Editing a minibinder against the toxin RelE

The binder covered a face of the bacterial addiction module toxin RelE where the N-terminal strand runs beside helices, a surface of aliphatic and aromatic side chains bordered by charged ones. All structures and changes in binding described here came from computation, and none was measured.

The target sequence was: MEFKILLGEPDVSNYWSALDKKYDAGTLAGKEKSLFKKILKASNLLATNPRSKSLSTHEIKVLSNKYGFKVFQSYLENKVPSAGRMFWAYGPDKEQITILAIEPHPDMKTKAYARVKLSKFAASKKKK

The starting design, a 90-residue minibinder, was: QISAEEAEKNKDNAEPVSLRLNSEGPEEFIKNEKDKAEVKYEDGDGAEIYLPKYGVSVSYKKDKDGDYDISVSYKDKDGKTITREFKLKN

Predicted structure:
């Protein structure tokens, strides 16, 4: 794996932790379990090759301009009109990728990026 | 012998285990799981454990550059060992 995967704080970290806790307890089922597996697969692909065709990775310029660093989008699954999305950036350190937002069910009416709110990079909170 | 359902569960568990190995590193992962694991081998250069909870074996070895060579293994429905290998930068 070329990149270490970090989870943006607090929203992505909390969202993932809730799913992971249910998976570990054996209480994750149905669409929620399917989504968990898709996020895992996409995250492992990001760690190995963020340019994998399965991810359809591309920069989202409007988010990059808003936040002041390059923001990329990858899909959680292929060839589905309402596929979930991950928003991520390289960093904060060398050979790292931080997942800054997960949008499991994009609203078809508002597929634009105006409502996407990114989490913070994880390193700013570990010492507190 | 393991059932097809149990084999699929072990295969599924390899994904979150692999992501945790990536995020925590193998030394911290093994430290956190060791009390619930069957430790096959552990020294300053590497380790191998079996995690009965997940049906997955994890091993790592440090290479000459200090990076990790990692294996995640599970058995399929035919009883054959499936191994996923990857390298992590330290």
């Amino acid at each position: 794996m070329e990149f270490k995967i970090l989870l943006g704080e607090p929203d992505v970290s909390n969202y993932w932790s809730a799913l992971d806790k249910k998976y570990d307890a054996g209480t994750l089922a149905g669409k929620e379990k399917s989504l968990f597996k898709k996020i895992l697969k996409a995250s492992n692909l990001l760690a190995t090759n963020p340019r994998s065709k399965s991810l359809s990775t591309h920069e989202i310029k409007v988010l990059s301009n808003k936040y002041g660093f390059k923001v990329f989008q990858s899909y959680l699954e292929n060839k589905v009109p309402s596929a979930g999305r991950m928003f991520w950036a390289y960093g904060p350190d060398k050979e790292q990728i931080t997942i800054l937002a997960i949008e499991p069910h994009p609203d078809m009416k508002t597929k634009a990026y105006a409502r996407v709110k990114l989490s913070k990079f994880a390193a700013s909170k570990k010492k507190k | 012998q393991i059932s097809a359902e149990e084999a699929e569960k072990n295969k599924d568990n390899a994904e979150p285990v692999s992501l945790r190995l990536n995020s925590e590193g193998p030394e911290e992962f093994i430290k956190n799981e060791k009390d619930k694991a069957e430790v096959k081998y552990e020294d300053g250069d590497g380790a191998e454990i079996y995690l009965p909870k997940y049906g997955v074996s994890v091993s790592y070895k440090k290479d000459k550059d200090g990076d990790y060579d990692i294996s995640v293994s599970y058995k399929d429905k035919d009883g054959k060992t499936i191994t996923r290998e990857f390298k992590l930068k330290n």

At the outset, the binder's first helix laid P16 and L19 against target L40, a binder loop reached target D24, and the fifth strand lay along the target's N terminus. Each mutant was made from the best design so far, the incumbent, and compared with it.

S18Y with Y54N gave a far poorer predicted binder. Binder S18, in the first helix, had only grazed target M1 and N44, while Y54, in the loop, had hydrogen-bonded to target D24. The mutant could not be placed reliably on the target. Tyrosine may have crowded the helix face, or asparagine may have been too short to reach the aspartate.

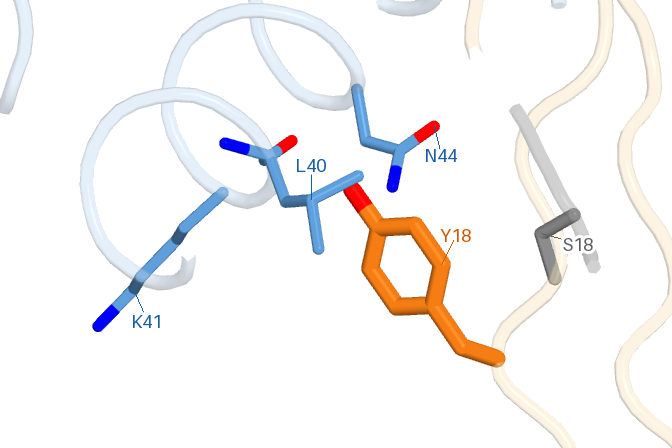
S18Y laid onto the earlier pose near target L40, K41 and N44, with the old side chain gray, the new one orange and target residues blue. Here and below, any dashes link polar atoms that lie close in one sampled model; the text follows the consensus of the predictions, so the two can differ.

S23D was predicted to be strongly deleterious. Binder S23, at the end of the first helix, had hydrogen-bonded through its backbone to target K4, and no trustworthy complex emerged with aspartate. Despite the nearby lysine, a carboxylate was probably costly to strip of water so close to the target strand.

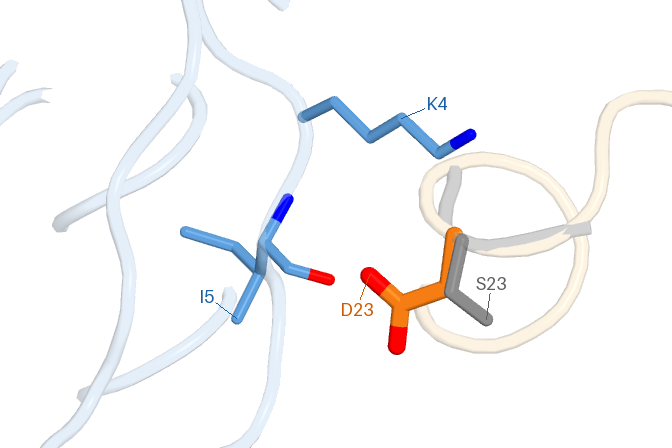
S23D superimposed on the earlier pose, with target K4 and I5.

With L19Y and L88E, predicted affinity fell sharply. Binder L19 had nestled among target I5, L40 and S43, and L88, on the fifth strand, had rested on target M1. The new binding mode was uncertain. Tyrosine may have overfilled the first site, and glutamate put charge at a nonpolar contact, so either could have been responsible.

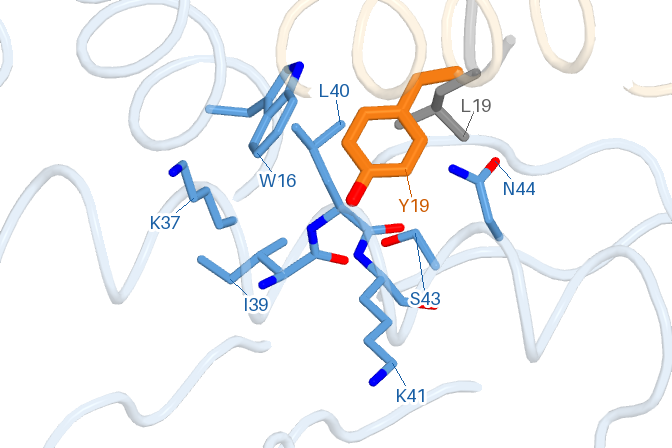
L19Y laid onto the earlier pose, among target residues including W16, L40, S43 and N44.

The mutant carrying D12Y and K87L was far inferior by the score. Binder D12, early in the first helix, had formed a salt bridge with target K37, and K87 had paired its backbone with that of target M1. No dependable arrangement replaced these contacts. Leucine can keep a backbone bond whereas tyrosine cannot keep an ion pair, which makes D12Y the likelier cause, although it was not isolated.

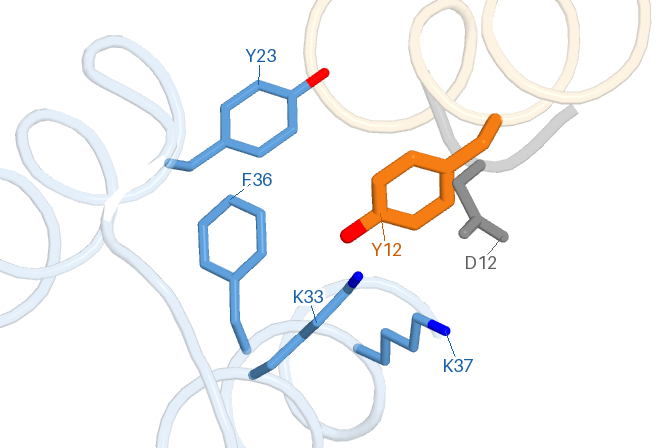
D12Y with target Y23, K33, F36 and K37.

Combining L19D with Y54K produced a much poorer predicted binder. Its position on the target was unresolved. Aspartate put a charge where binder L19 had met target I5 and L40, which seems a harsher change than offering lysine to target D24 in place of the tyrosine's hydrogen bond.

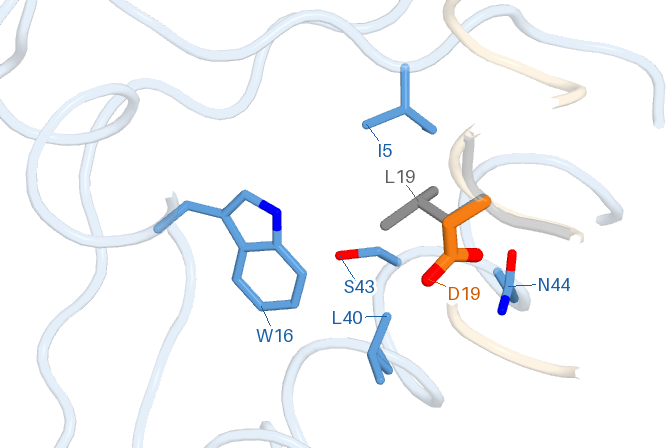
L19D overlaid on the earlier pose, with target I5, W16, L40, S43 and N44.

F86Y made predicted affinity fall steeply. Binder F86, on the fifth strand, had leaned against target M1, and one added hydroxyl was enough to leave the complex ill defined. Burying that polar group may have been unfavorable, but the contacts did not explain so large an effect.

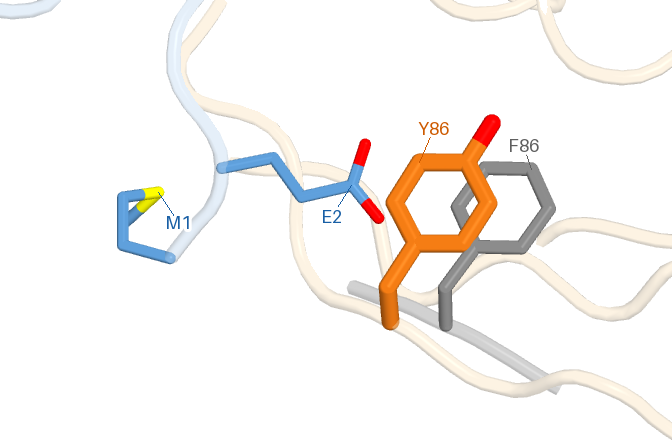
F86Y beside target M1 and E2.

N22L together with E27R was predicted to be beneficial, and this mutant became the incumbent. Binder N22, in the first helix, had touched target M1 and hydrogen-bonded to the backbone of F3 and I5. Leucine instead lay against target N44 and A47, while its main chain bonded to that of I5. Position 27, in the second helix, had no lasting target contact before or after. Elsewhere, binder R20 gained salt bridges to target D20 and D24, binder S23 bonded to the I5 backbone, and the fifth strand lost several contacts with M1. The gain may have come from this broader resettling, and neither edit could be credited alone.

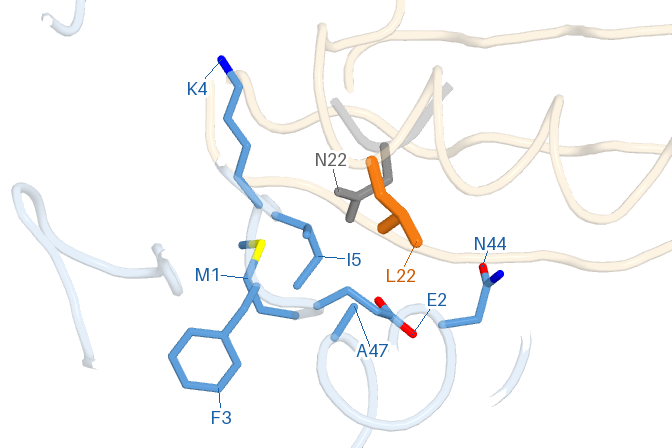
N22L with target M1 through I5, N44 and A47.

G25D and L88W yielded a far poorer predicted binder than the new incumbent. Binder G25, in the loop after the first helix, had just brushed target K4, and L88 now sat against target E2. The mutant found no convincing fit. The turn may have needed glycine's flexibility, or the indole may have been too bulky beside the target's N terminus.

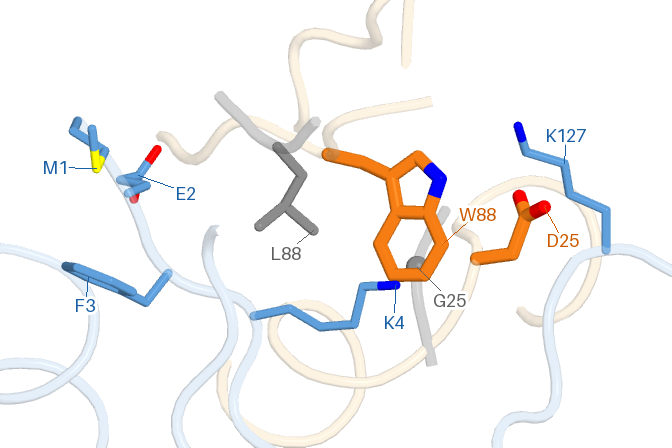
L88W and G25D with target M1 through K4 and K127.

S23R paired with R84V was predicted to be highly deleterious. Binder S23 had bonded to the backbone of target I5, and R84, on the fifth strand, had both touched and hydrogen-bonded to target N44. New contacts could not be assigned. Arginine may have brought unwelcome charge to position 23, while valine has no side-chain donor for N44.

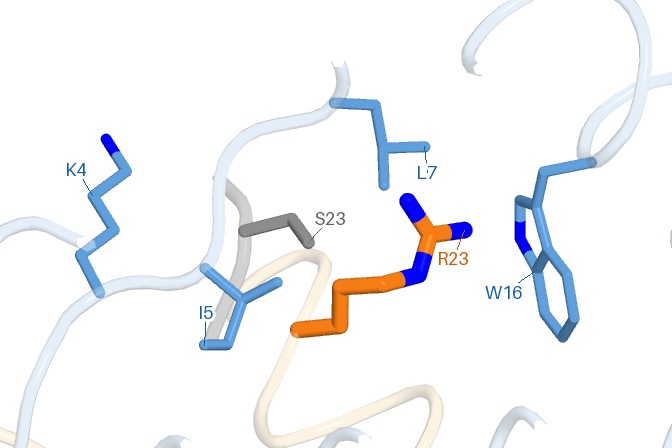
S23R with target K4, I5, L7 and W16.

L88Q alone was much inferior by the score. The leucine's contact with target E2 gave way to an unreliable model of the complex. Glutamine is similar in size but polar, so the binder's strand may have depended on an aliphatic side chain here, though that contact hardly accounted for the size of the loss.

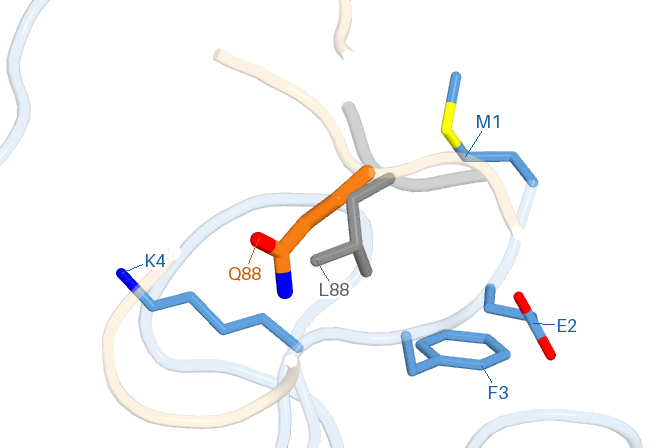
L88Q near target M1, E2, F3 and K4.

When S23E was combined with K87H, predicted affinity fell a long way. Glutamate removed the serine hydroxyl that bonded to target I5, and histidine replaced a lysine that lay against target M1 and paired its backbone with E2. The docking was too doubtful to interpret. A charge at binder position 23 was again a plausible cause, but histidine could also have disturbed the strand pairing.

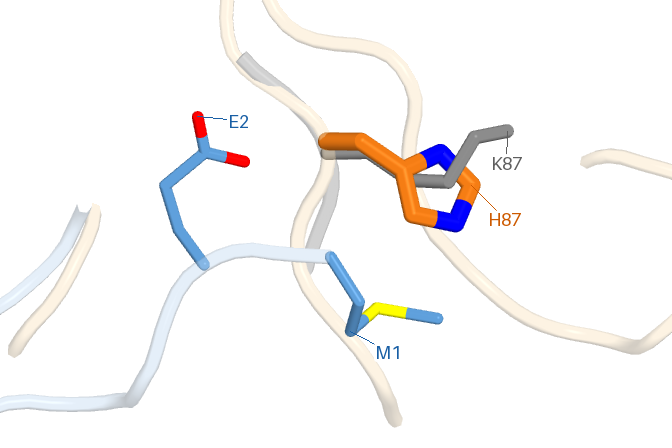
K87H placed on the earlier pose, beside target M1 and E2.

P16L gave a far better predicted binder and was carried forward. Like the proline, the leucine contacted target Y23 and L40. Binder R84 gained a salt bridge to target E2, while a few contacts lapsed, including the hydrogen bond from binder E15 to target N44. Since position 16 kept its partners, the likely explanation is that leucine covered the same hydrophobic patch more fully, or steadied the helix by supplying the backbone NH that proline lacks.

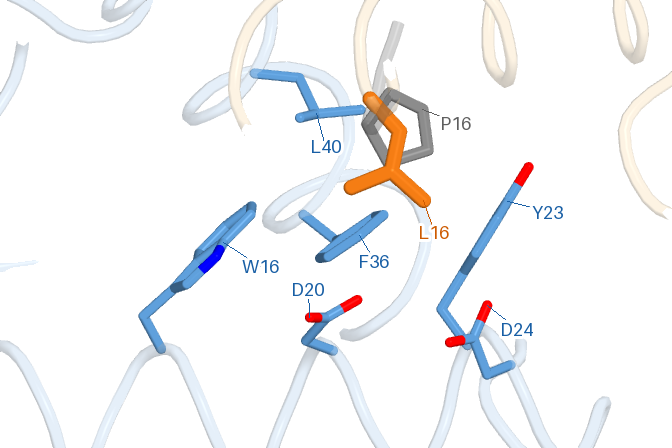
P16L among target W16, D20, Y23, D24, F36 and L40.

With L22N and S23M, predicted affinity rose, and the mutant took over as incumbent. The restored asparagine gave up leucine's contact with target A47, but hydrogen-bonded to target E2 and the backbone of F3 and I5, and lay against K4. Methionine exchanged serine's hydrogen bond for packing against target I5, L7 and W16, a nonpolar patch well matched to its flexible side chain. Binder L16 also reached target W16, and binder E15 regained its bond to N44. Either edit, or both, could have supplied the improvement.

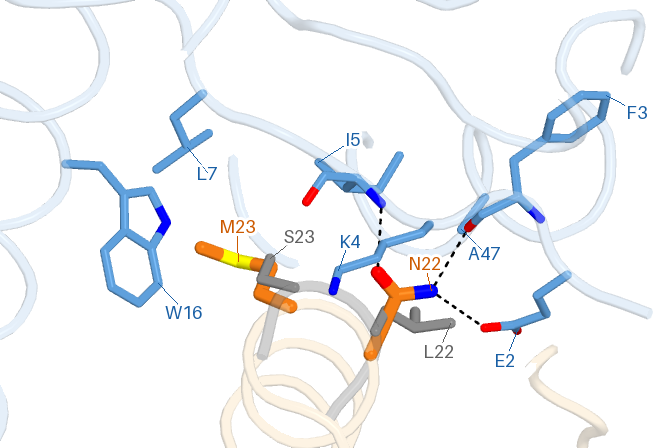
L22N and S23M with target E2 through I5, L7, W16 and A47.

M23I was predicted to be neutral, so methionine stayed. Isoleucine met the same target residues, I5, L7 and W16, and added a backbone hydrogen bond to K4, while binder L19 lost touch with I5. The patch apparently accepted a medium-sized hydrophobic side chain whether branched or not.

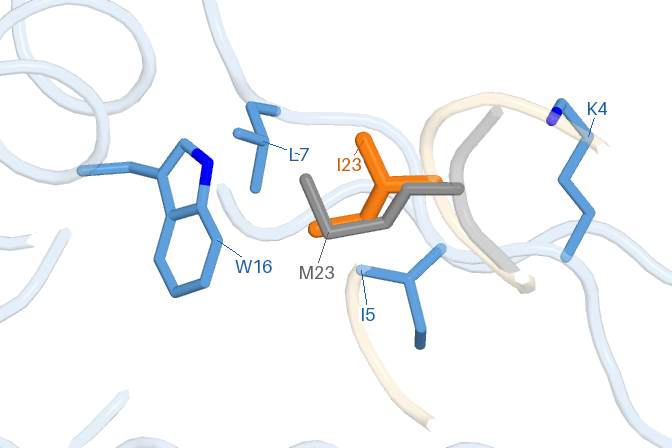
M23I with target K4, I5, L7 and W16.

M23G with R84I was inferior by the score. Glycine left target I5, L7 and W16 without the methionine's packing and only skimmed K4. Isoleucine made no persistent contact, whereas binder R84 had engaged target E2, N44 and T48. New contacts elsewhere, including a salt bridge from binder E8 to target K37, evidently did not compensate. Both the nonpolar and the polar losses may have mattered.

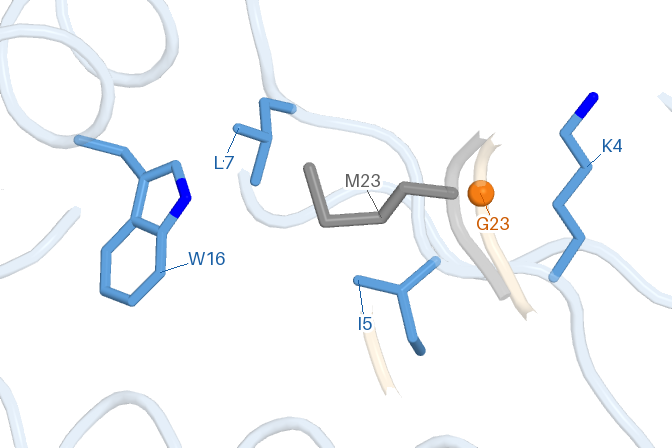
M23G beside target K4, I5, L7 and W16.

N22L and M23F together made a much poorer predicted binder. Leucine lost asparagine's hydrogen bonds to the target's N-terminal segment and scarcely reached N44. Phenylalanine kept target I5 and W16 but left L7 for L40, S43 and N44, the neighborhood of binder L19, which itself lost I5. Because leucine at 22 had served in earlier incumbents, the ring, or its combination with leucine, probably displaced the helix.

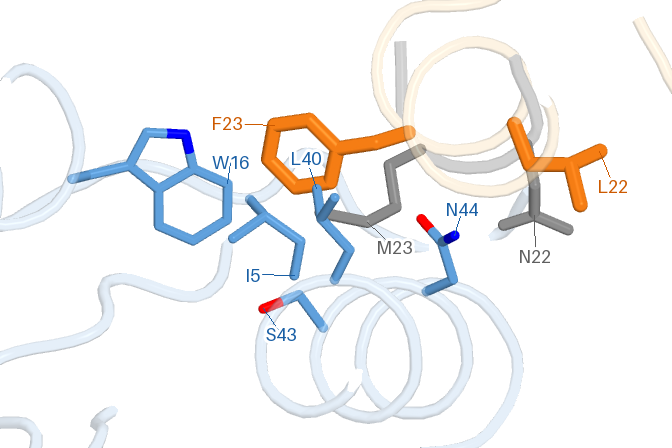
M23F and N22L, with the old binder laid onto the new pose, near target I5, W16, L40, S43 and N44.

R27E with Y54K left predicted affinity about the same, and the incumbent was retained. Binder position 27 still had no regular partner on the target. Lysine at 54 turned the hydrogen bond with target D24 into a salt bridge, apparently an even exchange. In hindsight, this pointed to L19D as the problem in the earlier mutant containing Y54K, although the background had since changed.

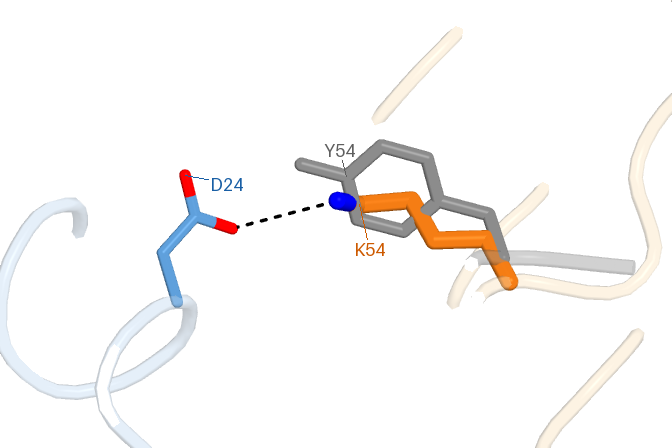
Y54K with target D24.

The best design overall was the incumbent established by L22N and S23M, a far better predicted binder than the start, with a confidently modelled interface. Since position 22 had returned to asparagine, its net edits were P16L, S23M and E27R.

Its sequence was: QISAEEAEKNKDNAELVSLRLNMEGPREFIKNEKDKAEVKYEDGDGAEIYLPKYGVSVSYKKDKDGDYDISVSYKDKDGKTITREFKLKN

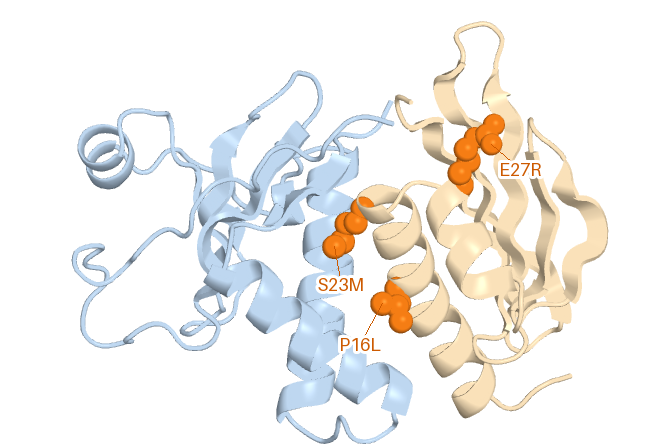
The whole final complex, with the target pale blue, the binder pale orange and side chains that differ from the start as orange spheres.

Against this face of RelE, the predictions favored a helix presenting medium-sized hydrophobic side chains: leucine at binder position 16 for target W16, Y23, F36 and L40, leucine at 19 for target I5, W16, L40 and S43, and methionine or isoleucine at 23 for target I5, L7 and W16. Alongside that methionine, asparagine at 22 supplied hydrogen bonds to the target backbone. The preferred design surrounded this core with complementary polar groups, though their separate contributions were not established: binder D12 faced target K37, binder R20 and K53 served the acidic patch of D20 and D24, and binder R84 met target E2 and T48. Tyrosine or lysine at 54 appeared to suit target D24.

The predictions also favored keeping binder F86, K87 and L88 along the target's N terminus, where even tyrosine at 86 or glutamine at 88 was heavily penalized. They argued against aspartate at binder position 23 and, on the weaker evidence of paired edits, against other charges, glycine or phenylalanine there, and against aspartate or tyrosine at 19.